# Editing a minibinder against a PAS domain-containing protein

The target is a PAS domain-containing protein.

Target sequence: MTALRDGNNALIGFGTVISDMSDKKAAHDAVLKSERNFRLLVQGVTDYAIFMLSTDGHITSWNAGARRIKGYTEAEIIGSHFSRFYTPEDVAAGVPFRGLETARRDGRFEAEGWRVRCDGSRFFAHVIIDAIYEDGELVGFAKVTRDITERRRAGEQLEQTQRALFQAQKMEALGKLTGGVAHDFNNRRAAE

Starting binder sequence: SDVDRLIRIGEYIVRALLRLNPDFDPDAPFRVEPVRFDDGSLGAVARVRDDDGREHRFYLPLR

All the structures and outcomes below are predictions from a model, and none has been checked at the bench.

## Design 1: I13W + H56M + L60I + R63F

I13W + H56M + L60I + R63F is expected to be a far weaker binder than the start, which remains the running best. The model cannot place it reliably, so only the old contacts offer clues. Binder I13, in helix 1, rests against target I50, while L60 just grazes target V45, and H56 and R63 have no consistent partner. Tryptophan may be too bulky beside target I50, though any of the edits could contribute.

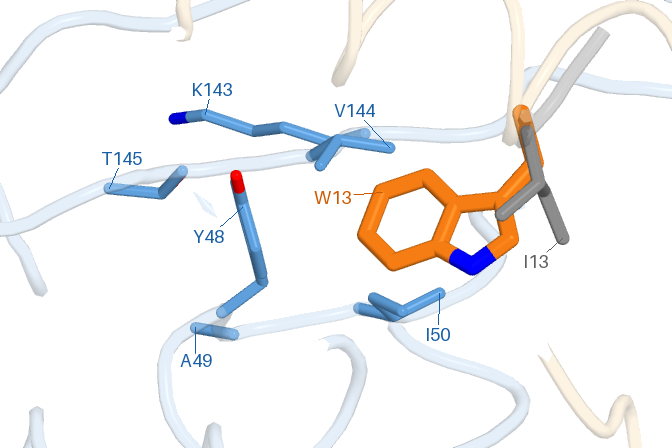
I13W overlaid on the earlier pose, with the old side chain in gray, the new one in orange and target residues, including Y48, I50 and V144, in blue. Only one of the repeated predictions is pictured each time, with dashes for its possible hydrogen bonds; the text goes by what most predictions agree on, which may be fewer bonds.

## Design 2: P34A + Y59W

P34A + Y59W performs about level with the running best in silico and is not kept. In strand 3, binder W59 retains the tyrosine's contact with target F38 and adds target L4. In strand 1, A34 forms a new backbone hydrogen bond with target I18. The binder shifts, and its L20 loses target T145. The added contacts bring no clear net benefit.

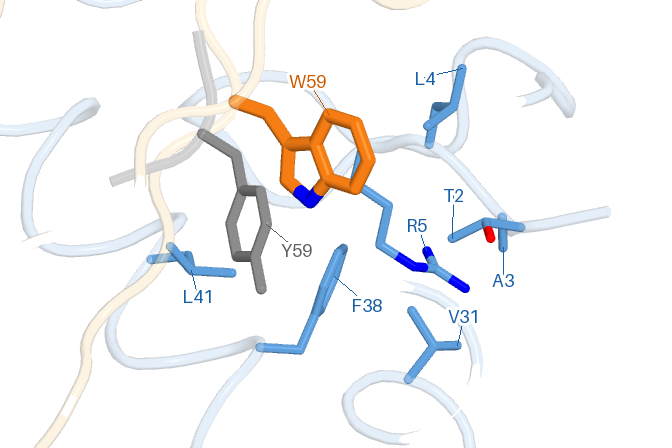
Y59W with target residues including L4, F38 and L41.

## Design 3: A16F + R57A

By the model, A16F + R57A is less likely to bind, so both edits are dropped. Binder A16 in helix 1 nestles against target I128 and V144, whereas R57 in strand 3 only brushes target F38. The variant has no dependable placement. A phenyl ring plausibly crowds a spot that fits a methyl group, but its effect cannot be separated from that of R57A.

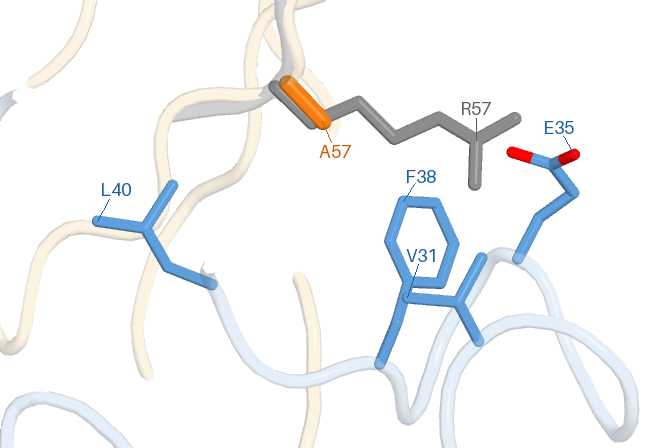
R57A overlaid on the earlier pose, near target E35, F38 and L40.

## Design 4: L20P + R63Q

L20P + R63Q underperforms by a wide margin in silico and is discarded. Binder L20 in helix 1 lies against target Y48, H126, I128, V144, T145 and R146, and its backbone hydrogen-bonds to R146. Binder R63 has no regular partner. No convincing complex emerges after the edits, probably because proline both distorts the helix and removes much of the leucine's nonpolar surface.

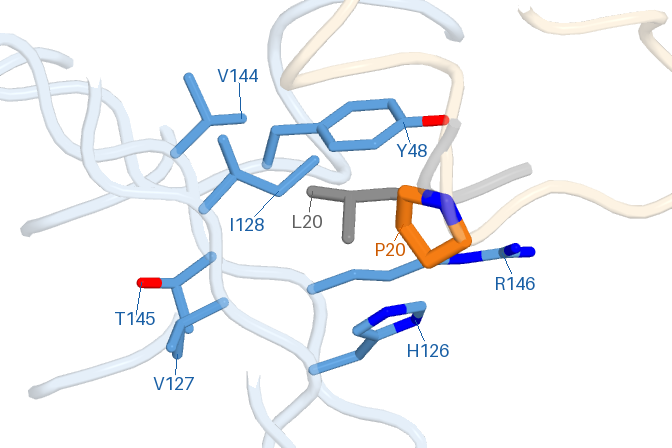
L20P overlaid on the earlier pose, among target Y48, H126, I128, V144 and R146.

## Design 5: L60K + P61W

With L60K + P61W, the expected result is a weaker binder, and the start stays the running best. Both positions are in strand 3. As the binder moves, position 60 swaps a glancing contact with target V45 for contact with target F14. W61, like the proline before it, finds no lasting partner. These contacts do not clearly explain the decline.

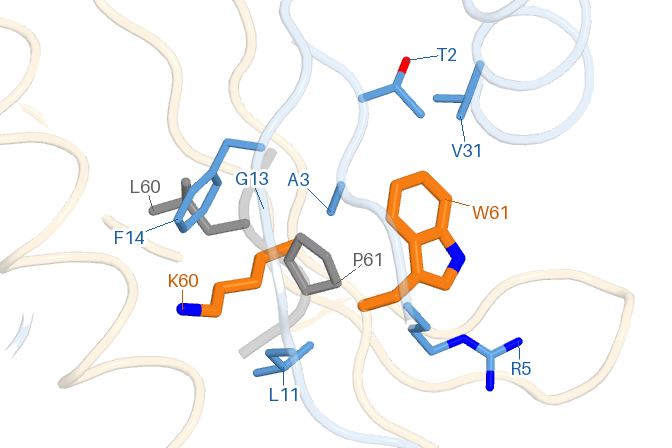
L60K + P61W with target residues including L11, G13 and F14.

## Design 6: A16Q + R36Y

The model rates A16Q + R36Y as much less likely to bind, and neither edit is kept. Binder R36 in strand 1 does not consistently engage the target, while A16 meets target I128 and V144. The variant's position is uncertain. Both larger residues tried at 16, aromatic and polar, accompany losses, which suggests limited room, although each comes with a second edit.

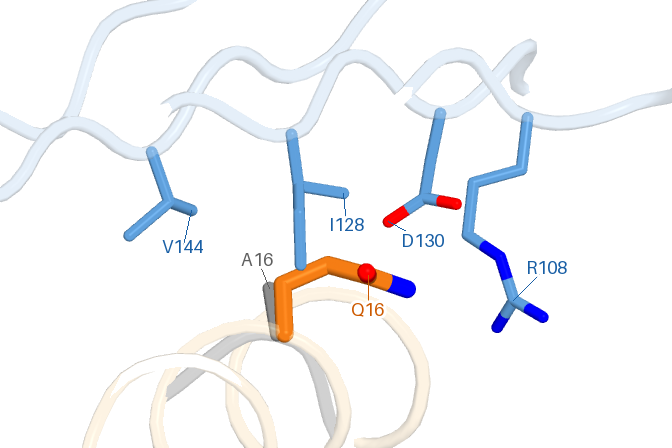
A16Q overlaid on the earlier pose, beside target R108, I128, D130 and V144.

## Design 7: Y12L + R19W

Y12L + R19W is expected to be a much weaker binder and is set aside. In helix 1, binder Y12 covers target D130 and I132. Binder R19 lies along target R108 and I128 and forms a salt bridge with target E110. The model finds no reliable arrangement for the variant. Tryptophan would remove the like-charge pairing with R108, but also the salt bridge, which may matter more. Y12L could share the blame.

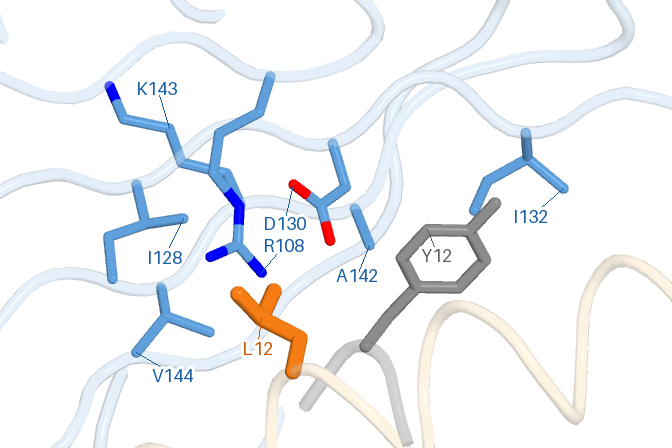
Y12L with target residues including D130, I132 and V144.

## Design 8: S1R + I9L + V45Q + R57H

S1R + I9L + V45Q + R57H is about as likely to bind as the running best, by the model, and is not adopted. Binder position 9 in helix 1 goes from skimming target I132 to resting on target M52. Binder Q45 and H57 make only faint contacts, and R1 makes no stable one. In the shifted complex, binder R63 gains a salt bridge with target E74, without an overall advantage.

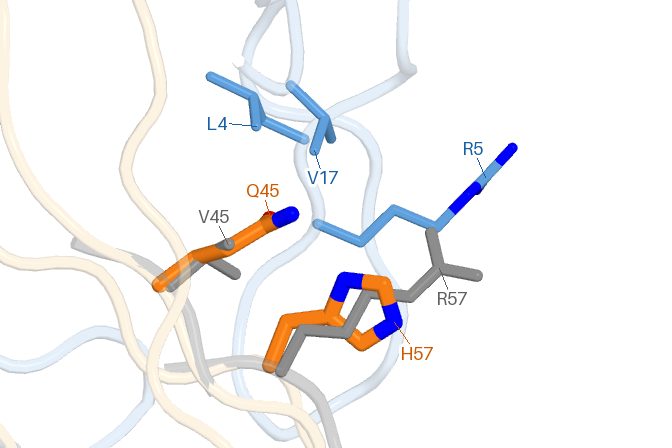
R57H + V45Q near target L4, R5 and V17, with the old binder overlaid on the new pose.

## Design 9: N21F + R63N

In silico, N21F + R63N underperforms heavily, leaving the running best unchanged. Binder N21, in the loop after helix 1, hydrogen-bonds to target Y48, while R63 has no firm contact. The variant cannot be positioned with confidence. A phenylalanine side chain cannot make that hydrogen bond, which is a plausible cause of the loss.

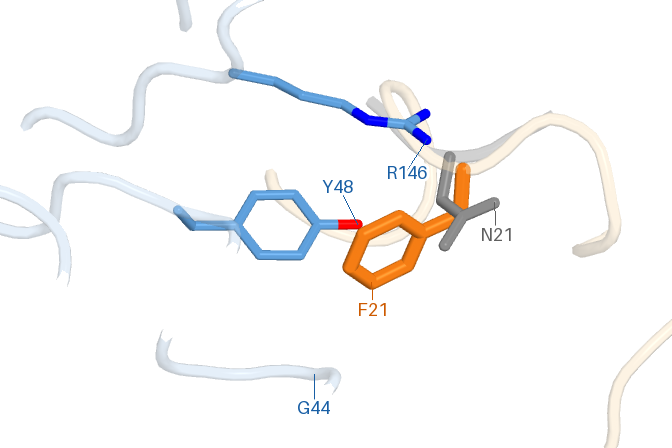
N21F overlaid on the earlier pose, near target G44, Y48 and R146.

## Design 10: L20A + N21S

L20A + N21S is far less likely to bind, by the model, and is also dropped. No trustworthy complex is predicted. Alanine suits a helix but would fill little of the leucine's site around target Y48, I128 and V144, and serine may be too short to reach Y48. This suggests that the side chains at this end of helix 1 matter, beyond keeping the helix intact.

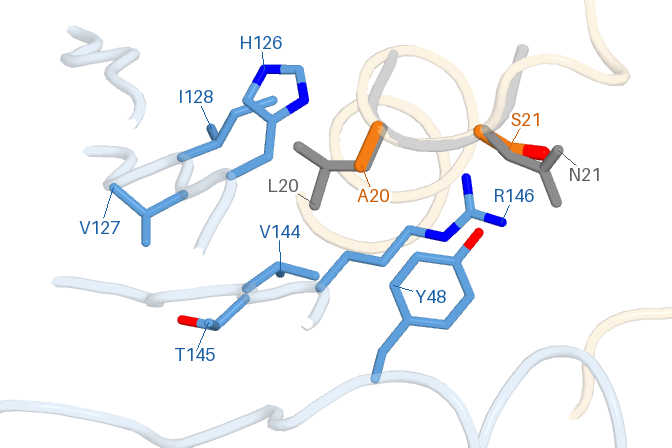
L20A + N21S overlaid on the earlier pose, with target Y48, H126, I128, V144 and R146.

## Design 11: L17I + Y59G

L17I + Y59G outperforms the start in silico and becomes the running best. Binder I17 in helix 1 keeps the leucine's contact with target Y48. G59 gives up the tyrosine's contact with target F38 and lightly meets target L41 and V45. The binder resettles, its I13 gaining target V144 and its L20 losing target T145. Removing the ring may let strand 3 approach the target helix differently, though neither edit is tested alone.

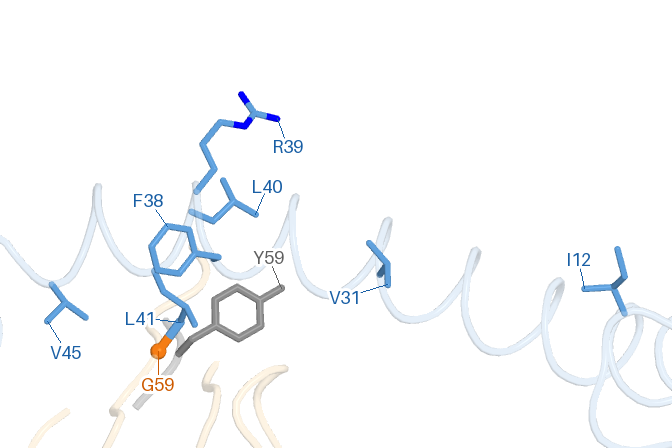
Y59G with target residues including F38, L41 and V45.

## Design 12: R8K + L60F

Adding R8K + L60F is expected to give a stronger binder, and both edits carry forward. Beforehand, binder R8 in helix 1 grazes target Y133 and E134, and L60 in strand 3 grazes target I50. Neither replacement holds a consistent contact, and as the binder shifts, L20 loses its backbone hydrogen bond to target R146. The contacts do not account for this improvement.

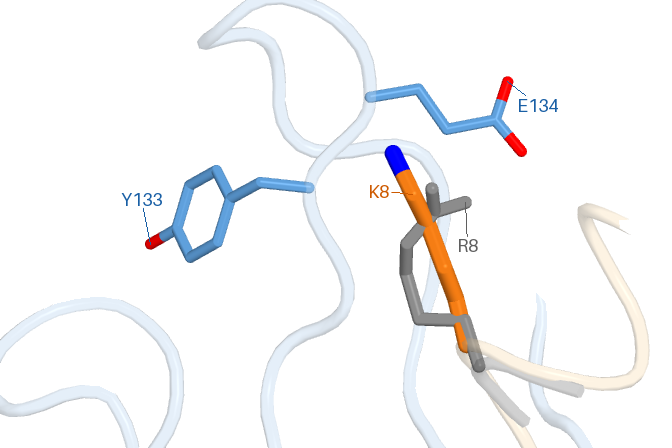
R8K beside target Y133 and E134.

## Design 13: I9A + G59A

I9A + G59A greatly underperforms the running best in silico and is rejected. Binder I9 now leans on target M52, and G59 sits near target L41 and V45. The model gives the variant no settled placement. Trimming I9 may cost hydrophobic contact, a methyl group at 59 may obstruct the strand's approach, or both.

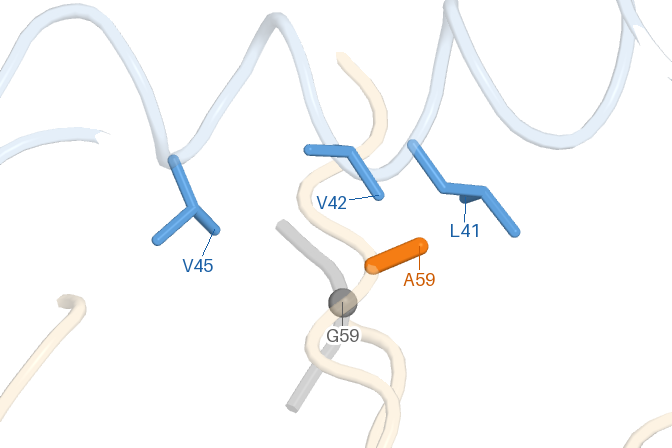
G59A overlaid on the earlier pose, next to target L41, V42 and V45.

## Design 14: Y12I + I13L + D38P + R57P

By the model, Y12I + I13L + D38P + R57P is more likely to bind, making it the new running best. In helix 1, I12 keeps target D130 but loses I132, and L13 keeps target I50 but loses V144. Binder loop position 38 goes from brushing target S34 and N37 to resting on target F38, whose aromatic ring should suit proline better than aspartate. P57 retains the arginine's contact with target L41.

In the adjusted complex, binder G59 forms a backbone-to-backbone hydrogen bond with target L41. Binder L20 recovers target Y48 and its bond to R146, while binder I9 leaves target M52. The gain may reflect a better overall fit, and no single edit can claim it.

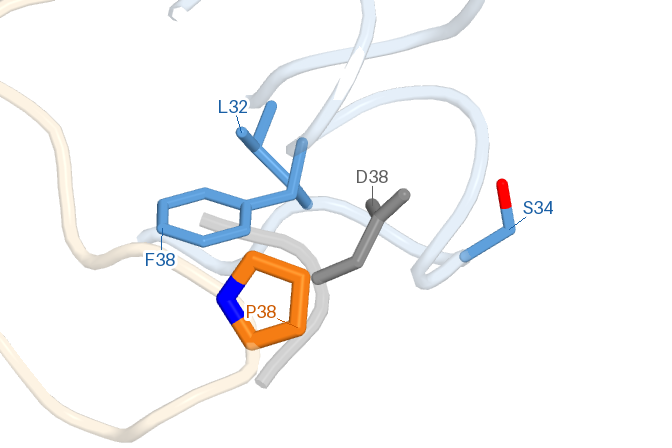
D38P near target L32, S34 and F38, with the old binder overlaid on the new pose.

## Design 15: F37W + G59F

A far weaker binder is expected from F37W + G59F, so the running best stands. Binder F37 in strand 1 touches target F38, but W37 has no stable partner. F59 reaches target F38 and L41 but lacks the glycine's backbone hydrogen bond, and binder P38 and D39 both lose target F38. The new rings may displace the strand and loop that were fitted against this helix.

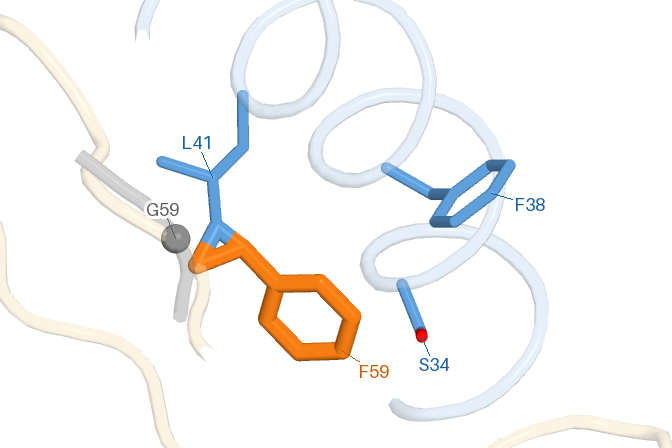
G59F with target S34, F38 and L41.

## What this target wants from a binder

Design 14 is the overall best. It carries R8K + Y12I + I13L + L17I + D38P + R57P + Y59G + L60F, has a confidently modelled interface and is expected to be a far stronger binder than the start.

Final binder sequence: SDVDRLIKIGEILVRAILRLNPDFDPDAPFRVEPVRFPDGSLGAVARVRDDDGREHPFGFPLR

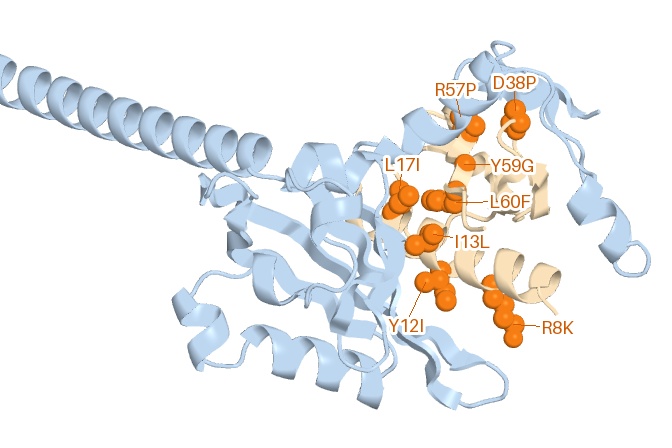
The final complex, with the target in pale blue, the binder in pale orange and side chains that differ from the start as orange spheres.

On helix 1, the predictions favor medium aliphatic side chains at 13 and 17, against target I50 and Y48, and a small residue at 16, against target I128 and V144. Leucine at 20 covers the broad patch around target Y48, H126 and R146. Polar contacts flank this core: binder N21 hydrogen-bonds to target Y48, and binder R5, R19 and R63 pair with target E134, E110 and E74, respectively.

Against the target's helix, they favor glycine at 59, its backbone bonded to target L41, with nonpolar rings around it. Binder F37, P38 and P61 gather on target F38, P57 meets target L41, and F58 and F60 meet target V45.

The predictions argue against bulky residues at 13 or 16, proline or alanine at 20, replacing R19 or N21, and restoring a side chain at 59 once glycine is in place. Every design combines edits, so these position-by-position preferences remain inferences.